# A helical minibinder against a Streptomyces WHG domain protein

The starting design is a 71-residue, three-helix minibinder set against a largely helical surface of a WHG domain-containing protein from Streptomyces sp. SID10815.

Target sequence: MVHVQVRQASGDDNPVASLARLCVTYQEFARAEPDVYAVMLGGSRPAGFEFTADDRVMGLDVLRIPHAAIRRCMAAGRFREGDSSLLAWQLWCQMHGLAQLEAAGYFVGRHGADETLNGLLRDFAVASGDRPQAAERSVSAAS

Starting binder: SLVETLKSRVEEWQELYRKSGGTDEDVEKVFDFVLEFLDNNPGELSDEDVKEIGPALHFLLFAIAEAKAKN

This is the structural model for those sequences.
Amino acid sequence: MVHVQVRQASGDDNPVASLARLCVTYQEFARAEPDVYAVMLGGSRPAGFEFTADDRVMGLDVLRIPHAAIRRCMAAGRFREGDSSLLAWQLWCQMHGLAQLEAAGYFVGRHGADETLNGLLRDFAVASGDRPQAAERSVSAAS
Amino acid sequence: SLVETLKSRVEEWQELYRKSGGTDEDVEKVFDFVLEFLDNNPGELSDEDVKEIGPALHFLLFAIAEAKAKN
């Protein structure tokens, strides 16, 4: 009973769906702004950046936000505890690769980019420890 | 121009972030960095400029994606 009464008032009741919505929204922005997206990755740019010199925040990680979303999935017991940093990198590889392949016009056949995204997210969640039916419901709700 | 387009989009992203209840000081610092950078480079972006600003733009893409996903 206590567990059902603990409400995170502005929190996330379904962190896997929230992670999926983040990824869907990422793809929507990348699709809508291909020229902006091209600047983001400018050839062989690394994922990290630092503010140089003085009192500004140093060492901000490009992946901090998706990393925190993955941590919430672990904290909720949907993903198994593990190397959340590696998972964030793996997720980004998939999101970037999908965005680039769609922009290059490769999704013209039987399977579209949205179907591919949903499959990648479902499989990512299951591989990270989620139950298959819970992952399917959560990814479907985010679409 | 590309710089004008980037500045316009980043300003819209900053507004969306704020309207979605965003309060993370580090996110706001990255917005400020990008907007100042673009103000100081009103012409074309060199390859070195892209290397500097690209990761910051990518971080902001995740920030606005999260903000929009909550709404």

Binder helix 3 runs through the centre of the site, placing His58, Leu61 and Phe62 among target Tyr26, Phe29, Met40 and Trp92. On one side, helix 1 covers target Val36 and Val39. On the other, helix 2 follows a long target loop and brings negative charge to target Arg64.

All structures and binding changes here come from a model's predictions, and none is measured. Each design is compared with the template, the best sequence so far, and its mutations carry forward only if it replaces that template.

## The edge around target Arg64 and Ile65

V27D/F59W is predicted to bind worse than the template. On helix 2, binder Asp27 gains a salt bridge to target Arg7. On helix 3, Trp59 stays against target Arg64 but exchanges the phenylalanine's partners Phe49 and Val62 for Leu60 and Asp61. The larger ring may sit poorly along this loop, though either mutation could be responsible.

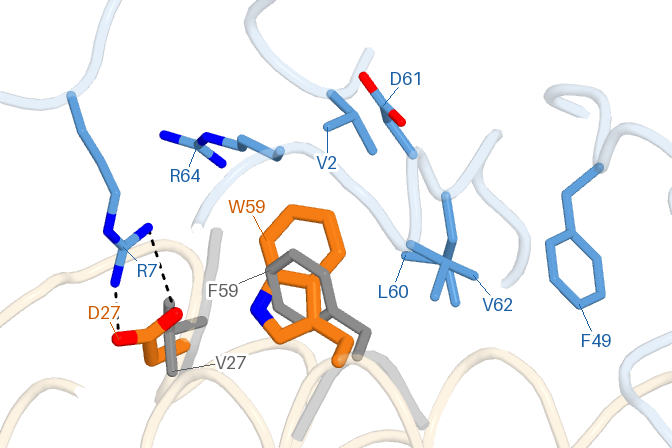
V27D/F59W near target Arg7, Phe49, Leu60 and Arg64, with old side chains gray, new ones orange and target residues blue. These views use one predicted model apiece and draw its polar contacts as dashes; only those that persist from model to model count as bonds in the text.

With A63E/E66A, predicted affinity is lower. The pair moves a negative charge along helix 3: Glu63 pairs with target Arg64, while Ala66 cannot keep the salt bridge to target Arg72. Binder Asp26 also loses its bridge to Arg64, so the new glutamate may simply replace an existing partner.

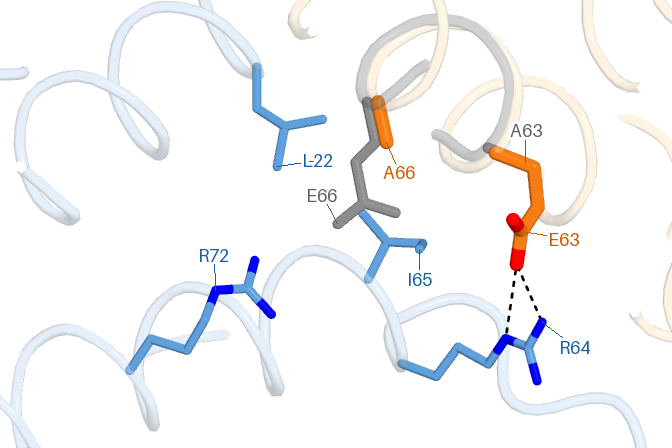
A63E/E66A beside target Arg64, Ile65 and Arg72.

D24K/A63V leaves predicted binding about the same, and the template stays. Reversing the charge at binder loop position 24 removes a salt bridge to target Arg64, while Val63 rests against target Ile65, which alanine only grazed. The effects may cancel, or both may be small.

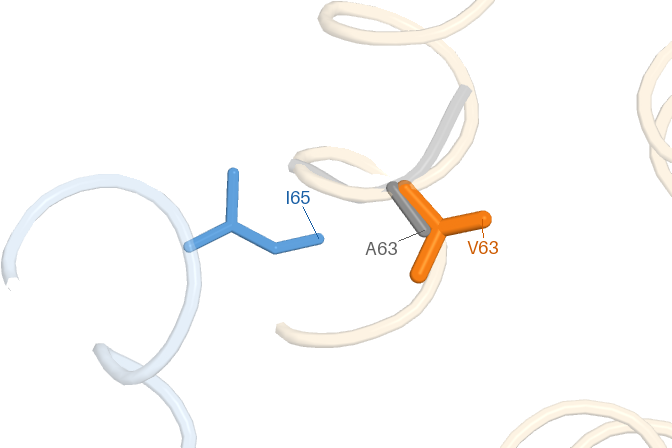
A63V next to target Ile65.

## The aromatic centre and the helix 1 flank

Predicted binding is weaker for D47G/F62M. Binder position 47 has no lasting contact with the target in either form. Phe62 fills a hydrophobic pocket, where methionine keeps target Tyr26, Ile65 and Pro66 but loses Val62, Leu63 and Trp92. A slim chain probably fills the space less well than a ring, although glycine could also loosen helix 3.

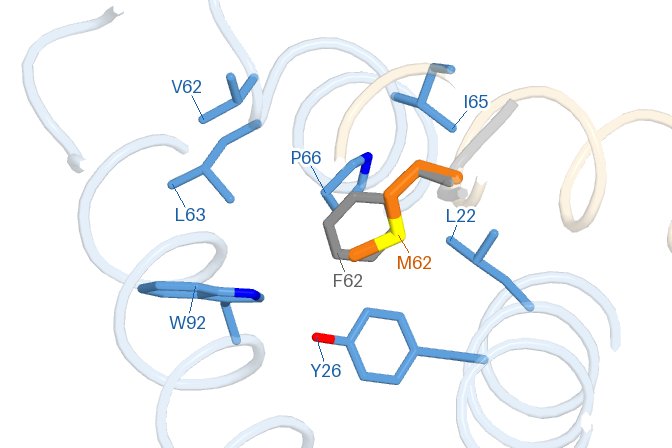
F62M among target Tyr26, Val62, Leu63, Ile65, Pro66 and Trp92.

L6R is predicted to bind far worse. In the template, Leu6 on helix 1 lies against target Val36 and Val39. With arginine, the model cannot place the binder reliably, so there are no new contacts to interpret. A long, charged side chain is plausibly a poor match for this nonpolar patch.

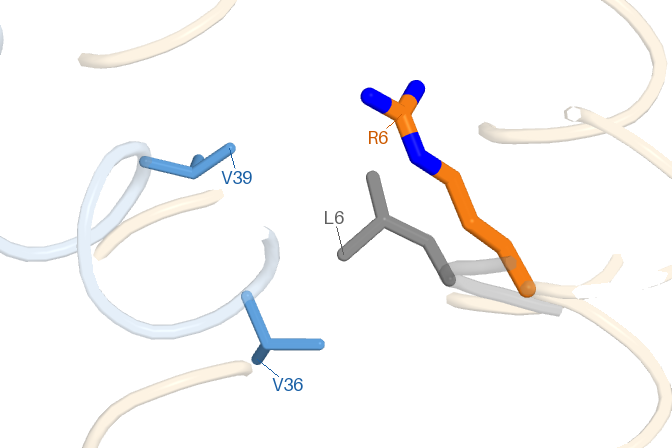
L6R with target Val36 and Val39.

R9Y/F62M lowers predicted affinity. On helix 1, Tyr9 replaces the arginine's salt bridge to target Glu33 with a hydrogen bond and reaches target Phe29. Met62 again loses the Trp92 side of the target pocket. That recurring loss casts suspicion on methionine, but neither design tests it alone.

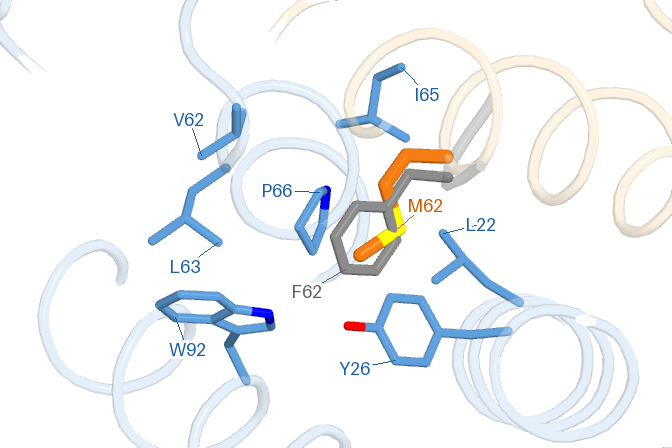
F62M with target Leu22, Tyr26, Ile65, Pro66 and Trp92.

## Helix 3 along target Tyr26, Phe29 and the adjacent loop

A65G gives weaker predicted binding. The methyl group of binder Ala65 sits against target Thr25 and Tyr26, whereas glycine only skims Leu22 and Thr25. Binder Leu61 also loses target Tyr37. The cost may come from both the missing methyl and glycine's low preference for a helix.

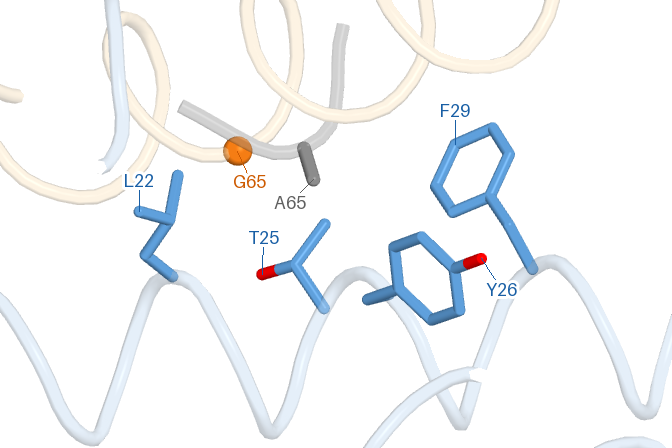
A65G facing target Leu22, Thr25, Tyr26 and Phe29.

For L61H, predicted affinity is essentially unchanged, and the mutation is not kept. Histidine retains the leucine's contacts with target Tyr26, Phe29, Tyr37 and Met40 and adds hydrogen bonds to the backbone of Tyr26 and Ala30. Those bonds may just repay the cost of burying a polar ring.

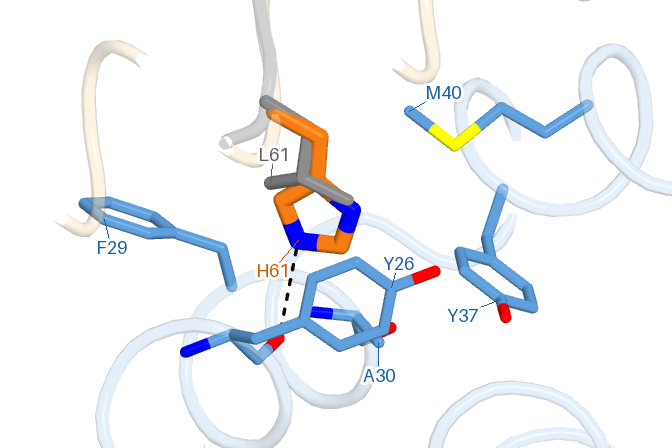
L61H among target Tyr26, Phe29, Ala30, Tyr37 and Met40.

The F59E design is predicted to bind worse. Glu59 forms a salt bridge with target Arg64 and a hydrogen bond to the backbone of target Asp61, but gives up the ring's contacts with Phe49 and Val62. Binder Asp26 meanwhile loses its own bridge to Arg64. Another acid near this arginine seems a poor trade for hydrophobic contact.

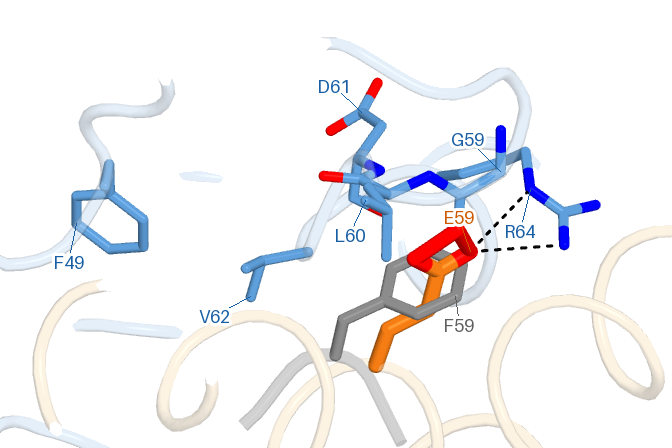
F59E beside target Phe49, Leu60, Asp61, Val62 and Arg64.

L61M weakens predicted binding. Methionine meets the same target residues as leucine, namely Tyr26, Phe29, Tyr37 and Met40, and the only loss is elsewhere, between binder Phe33 and target Phe51. The contacts do not clearly explain this result.

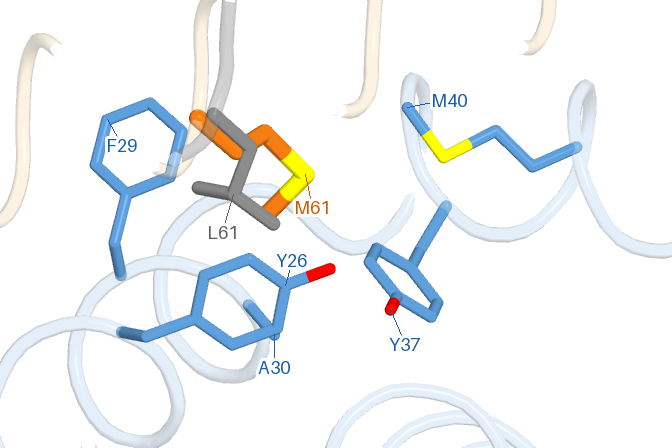
L61M surrounded by target Tyr26, Phe29, Tyr37 and Met40.

Predicted affinity is much lower with A65Y. Tyrosine keeps target Thr25 but contacts Phe29 in place of Tyr26. Its neighbours suffer too: binder Leu61, Phe62 and Ile64 lose target Tyr37, Leu63 and Phe29, respectively. Together with the glycine result, this suggests a tight spot that suits a methyl group, where a ring disturbs the seating of the helix.

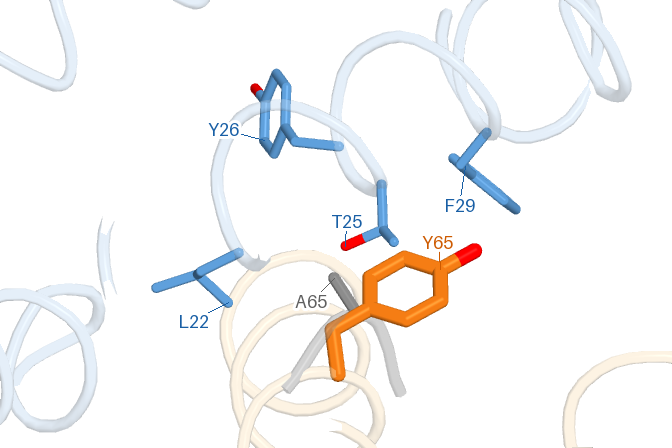
A65Y facing target Leu22, Thr25, Tyr26 and Phe29.

## The pockets around target Trp92 and Met40

K29E/F62W is predicted to bind far better and becomes the template. Trp62 keeps target Tyr26, Leu63, Ile65, Pro66 and Trp92, giving up Val62 and reaching Leu22. The backbone of binder Ala65 also gains a hydrogen bond to target Thr25. On helix 2, Glu29 loses the lysine's contact with target Val57 and only brushes Met58. Fuller occupation of the pocket by the indole ring is a likely explanation, but the two mutations are not tested separately.

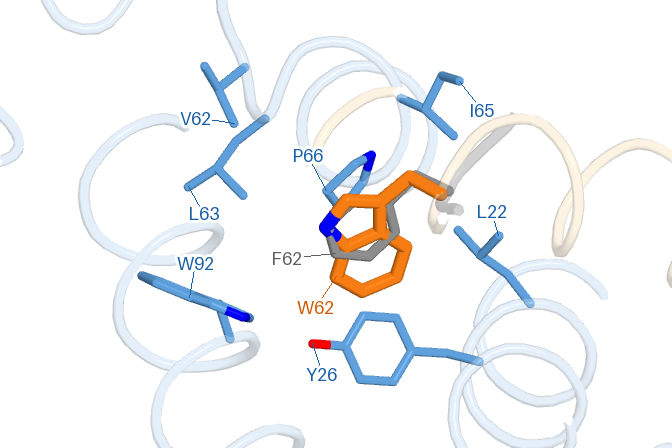
F62W among target Leu22, Tyr26, Leu63, Ile65, Pro66 and Trp92.

Against this template, D26Y/L61I has weaker predicted binding. Binder Tyr26 still touches target Arg64 but cannot form the aspartate's salt bridge. Ile61 keeps target Tyr26, Phe29 and Met40 while losing Tyr37. Either the missing charge or isoleucine's branching close to the backbone could account for the decline.

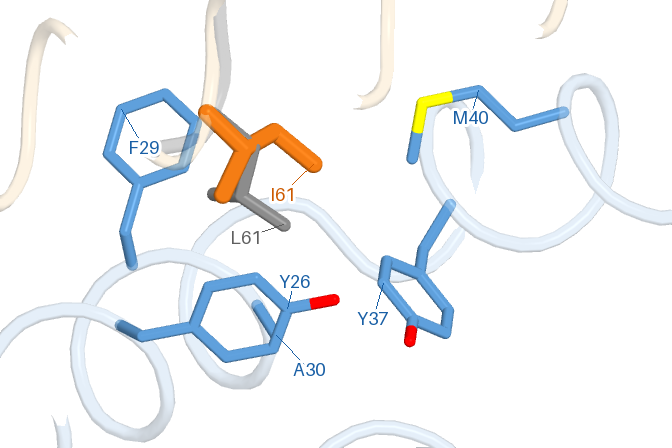
L61I with target Tyr26, Phe29, Tyr37 and Met40.

L61V/E66P is predicted to bind worse. The shorter Val61 also misses target Tyr37, and Pro66 contacts target Leu22 where glutamate met Ile65. The binder shifts as a whole, and its Arg9 and Trp13 come away from target Val36. Proline lacks the backbone hydrogen that a helix uses for bonding and may distort the end of helix 3, so valine's share is uncertain.

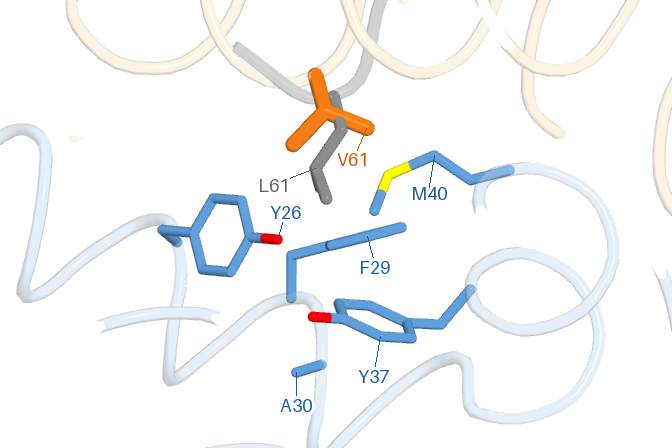
L61V with target Tyr26, Phe29, Tyr37 and Met40.

With H58V, predicted affinity is higher, and this design becomes the template. Valine keeps the histidine's contacts with target Met40, Val62 and Trp92, while the hydrogen bond to Trp92 disappears. No new contact explains the gain. A compact nonpolar side chain may simply suit these hydrophobic surroundings better than a polar ring that must shed water to enter.

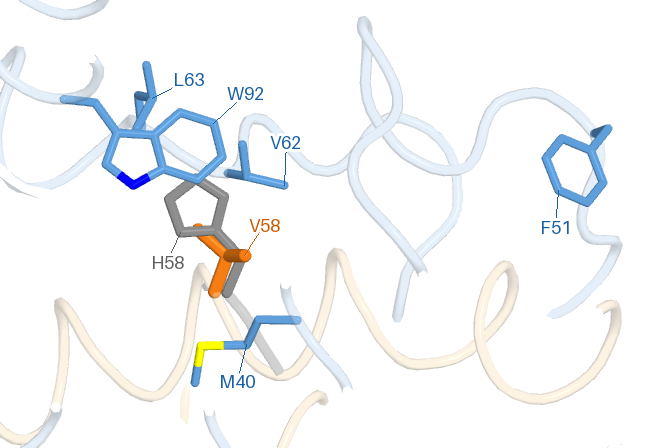
H58V near target Met40, Val62 and Trp92.

## The flanks under helices 1 and 2

L6I makes no appreciable difference to predicted binding, so leucine stays. Isoleucine still covers target Val36 and Val39 and also touches Asp35. Set beside the arginine result, this suggests that hydrophobic character matters more at binder position 6 than exact branching.

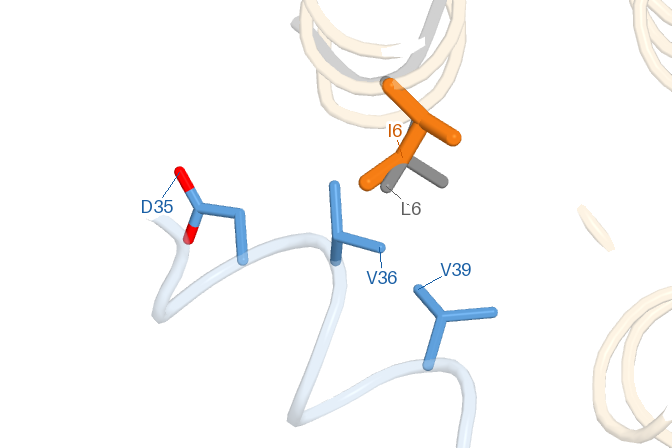
L6I beside target Asp35, Val36 and Val39.

Predicted binding is far weaker for V27M/F33Y. Binder position 27 stays at the fringe, near target Arg64. Binder Phe33 lies against target loop residues Asp54, Arg56 and Val57 in the template, and tyrosine leaves them for Met58. Across the interface, binder Thr5 and Trp13 lose target Asp35 and Glu33. The added hydroxyl may not fit against the loop, although Met27 could also disturb the binder's own fold.

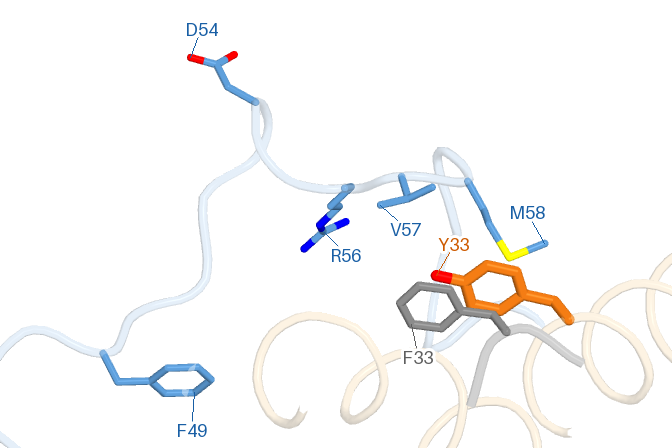
F33Y with target Phe49, Asp54, Arg56, Val57 and Met58.

## The whole interface

The best design carries K29E/H58V/F62W and is predicted to bind far better than the start, with a confidently modelled interface.

Final binder: SLVETLKSRVEEWQELYRKSGGTDEDVEEVFDFVLEFLDNNPGELSDEDVKEIGPALVFLLWAIAEAKAKN

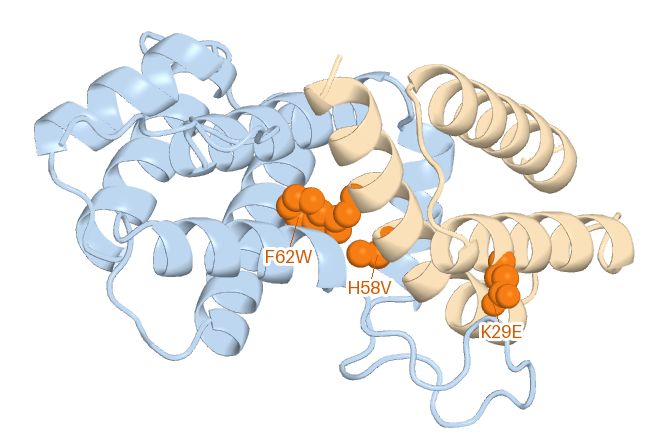
The final complex, with the target pale blue, the binder pale orange and the K29E/H58V/F62W side chains as orange spheres.

The predictions favor a closely fitted hydrophobic face on binder helix 3. Position 62 suits a large aromatic residue between target Tyr26 and Trp92, with tryptophan, introduced alongside Glu29, faring best. Position 58 prefers valine to histidine despite the lost hydrogen bond, and position 65 prefers alanine to glycine or tyrosine. Position 61 accepts leucine or histidine, while designs with methionine, isoleucine or valine there fare worse, the last two in combination with other mutations. At position 59, neither replacement design matches phenylalanine.

On the flanks, the predictions favor leucine or isoleucine at binder position 6 and keeping Phe33 against the target loop. The best design also retains salt bridges from binder Arg9 to target Glu33, from Asp24 and Asp26 to target Arg64, and from Glu66 to target Arg72. The modelled results argue against arginine over the target's Val36 and Val39 patch, extra acids competing for target Arg64, and glycine or proline near the end of helix 3.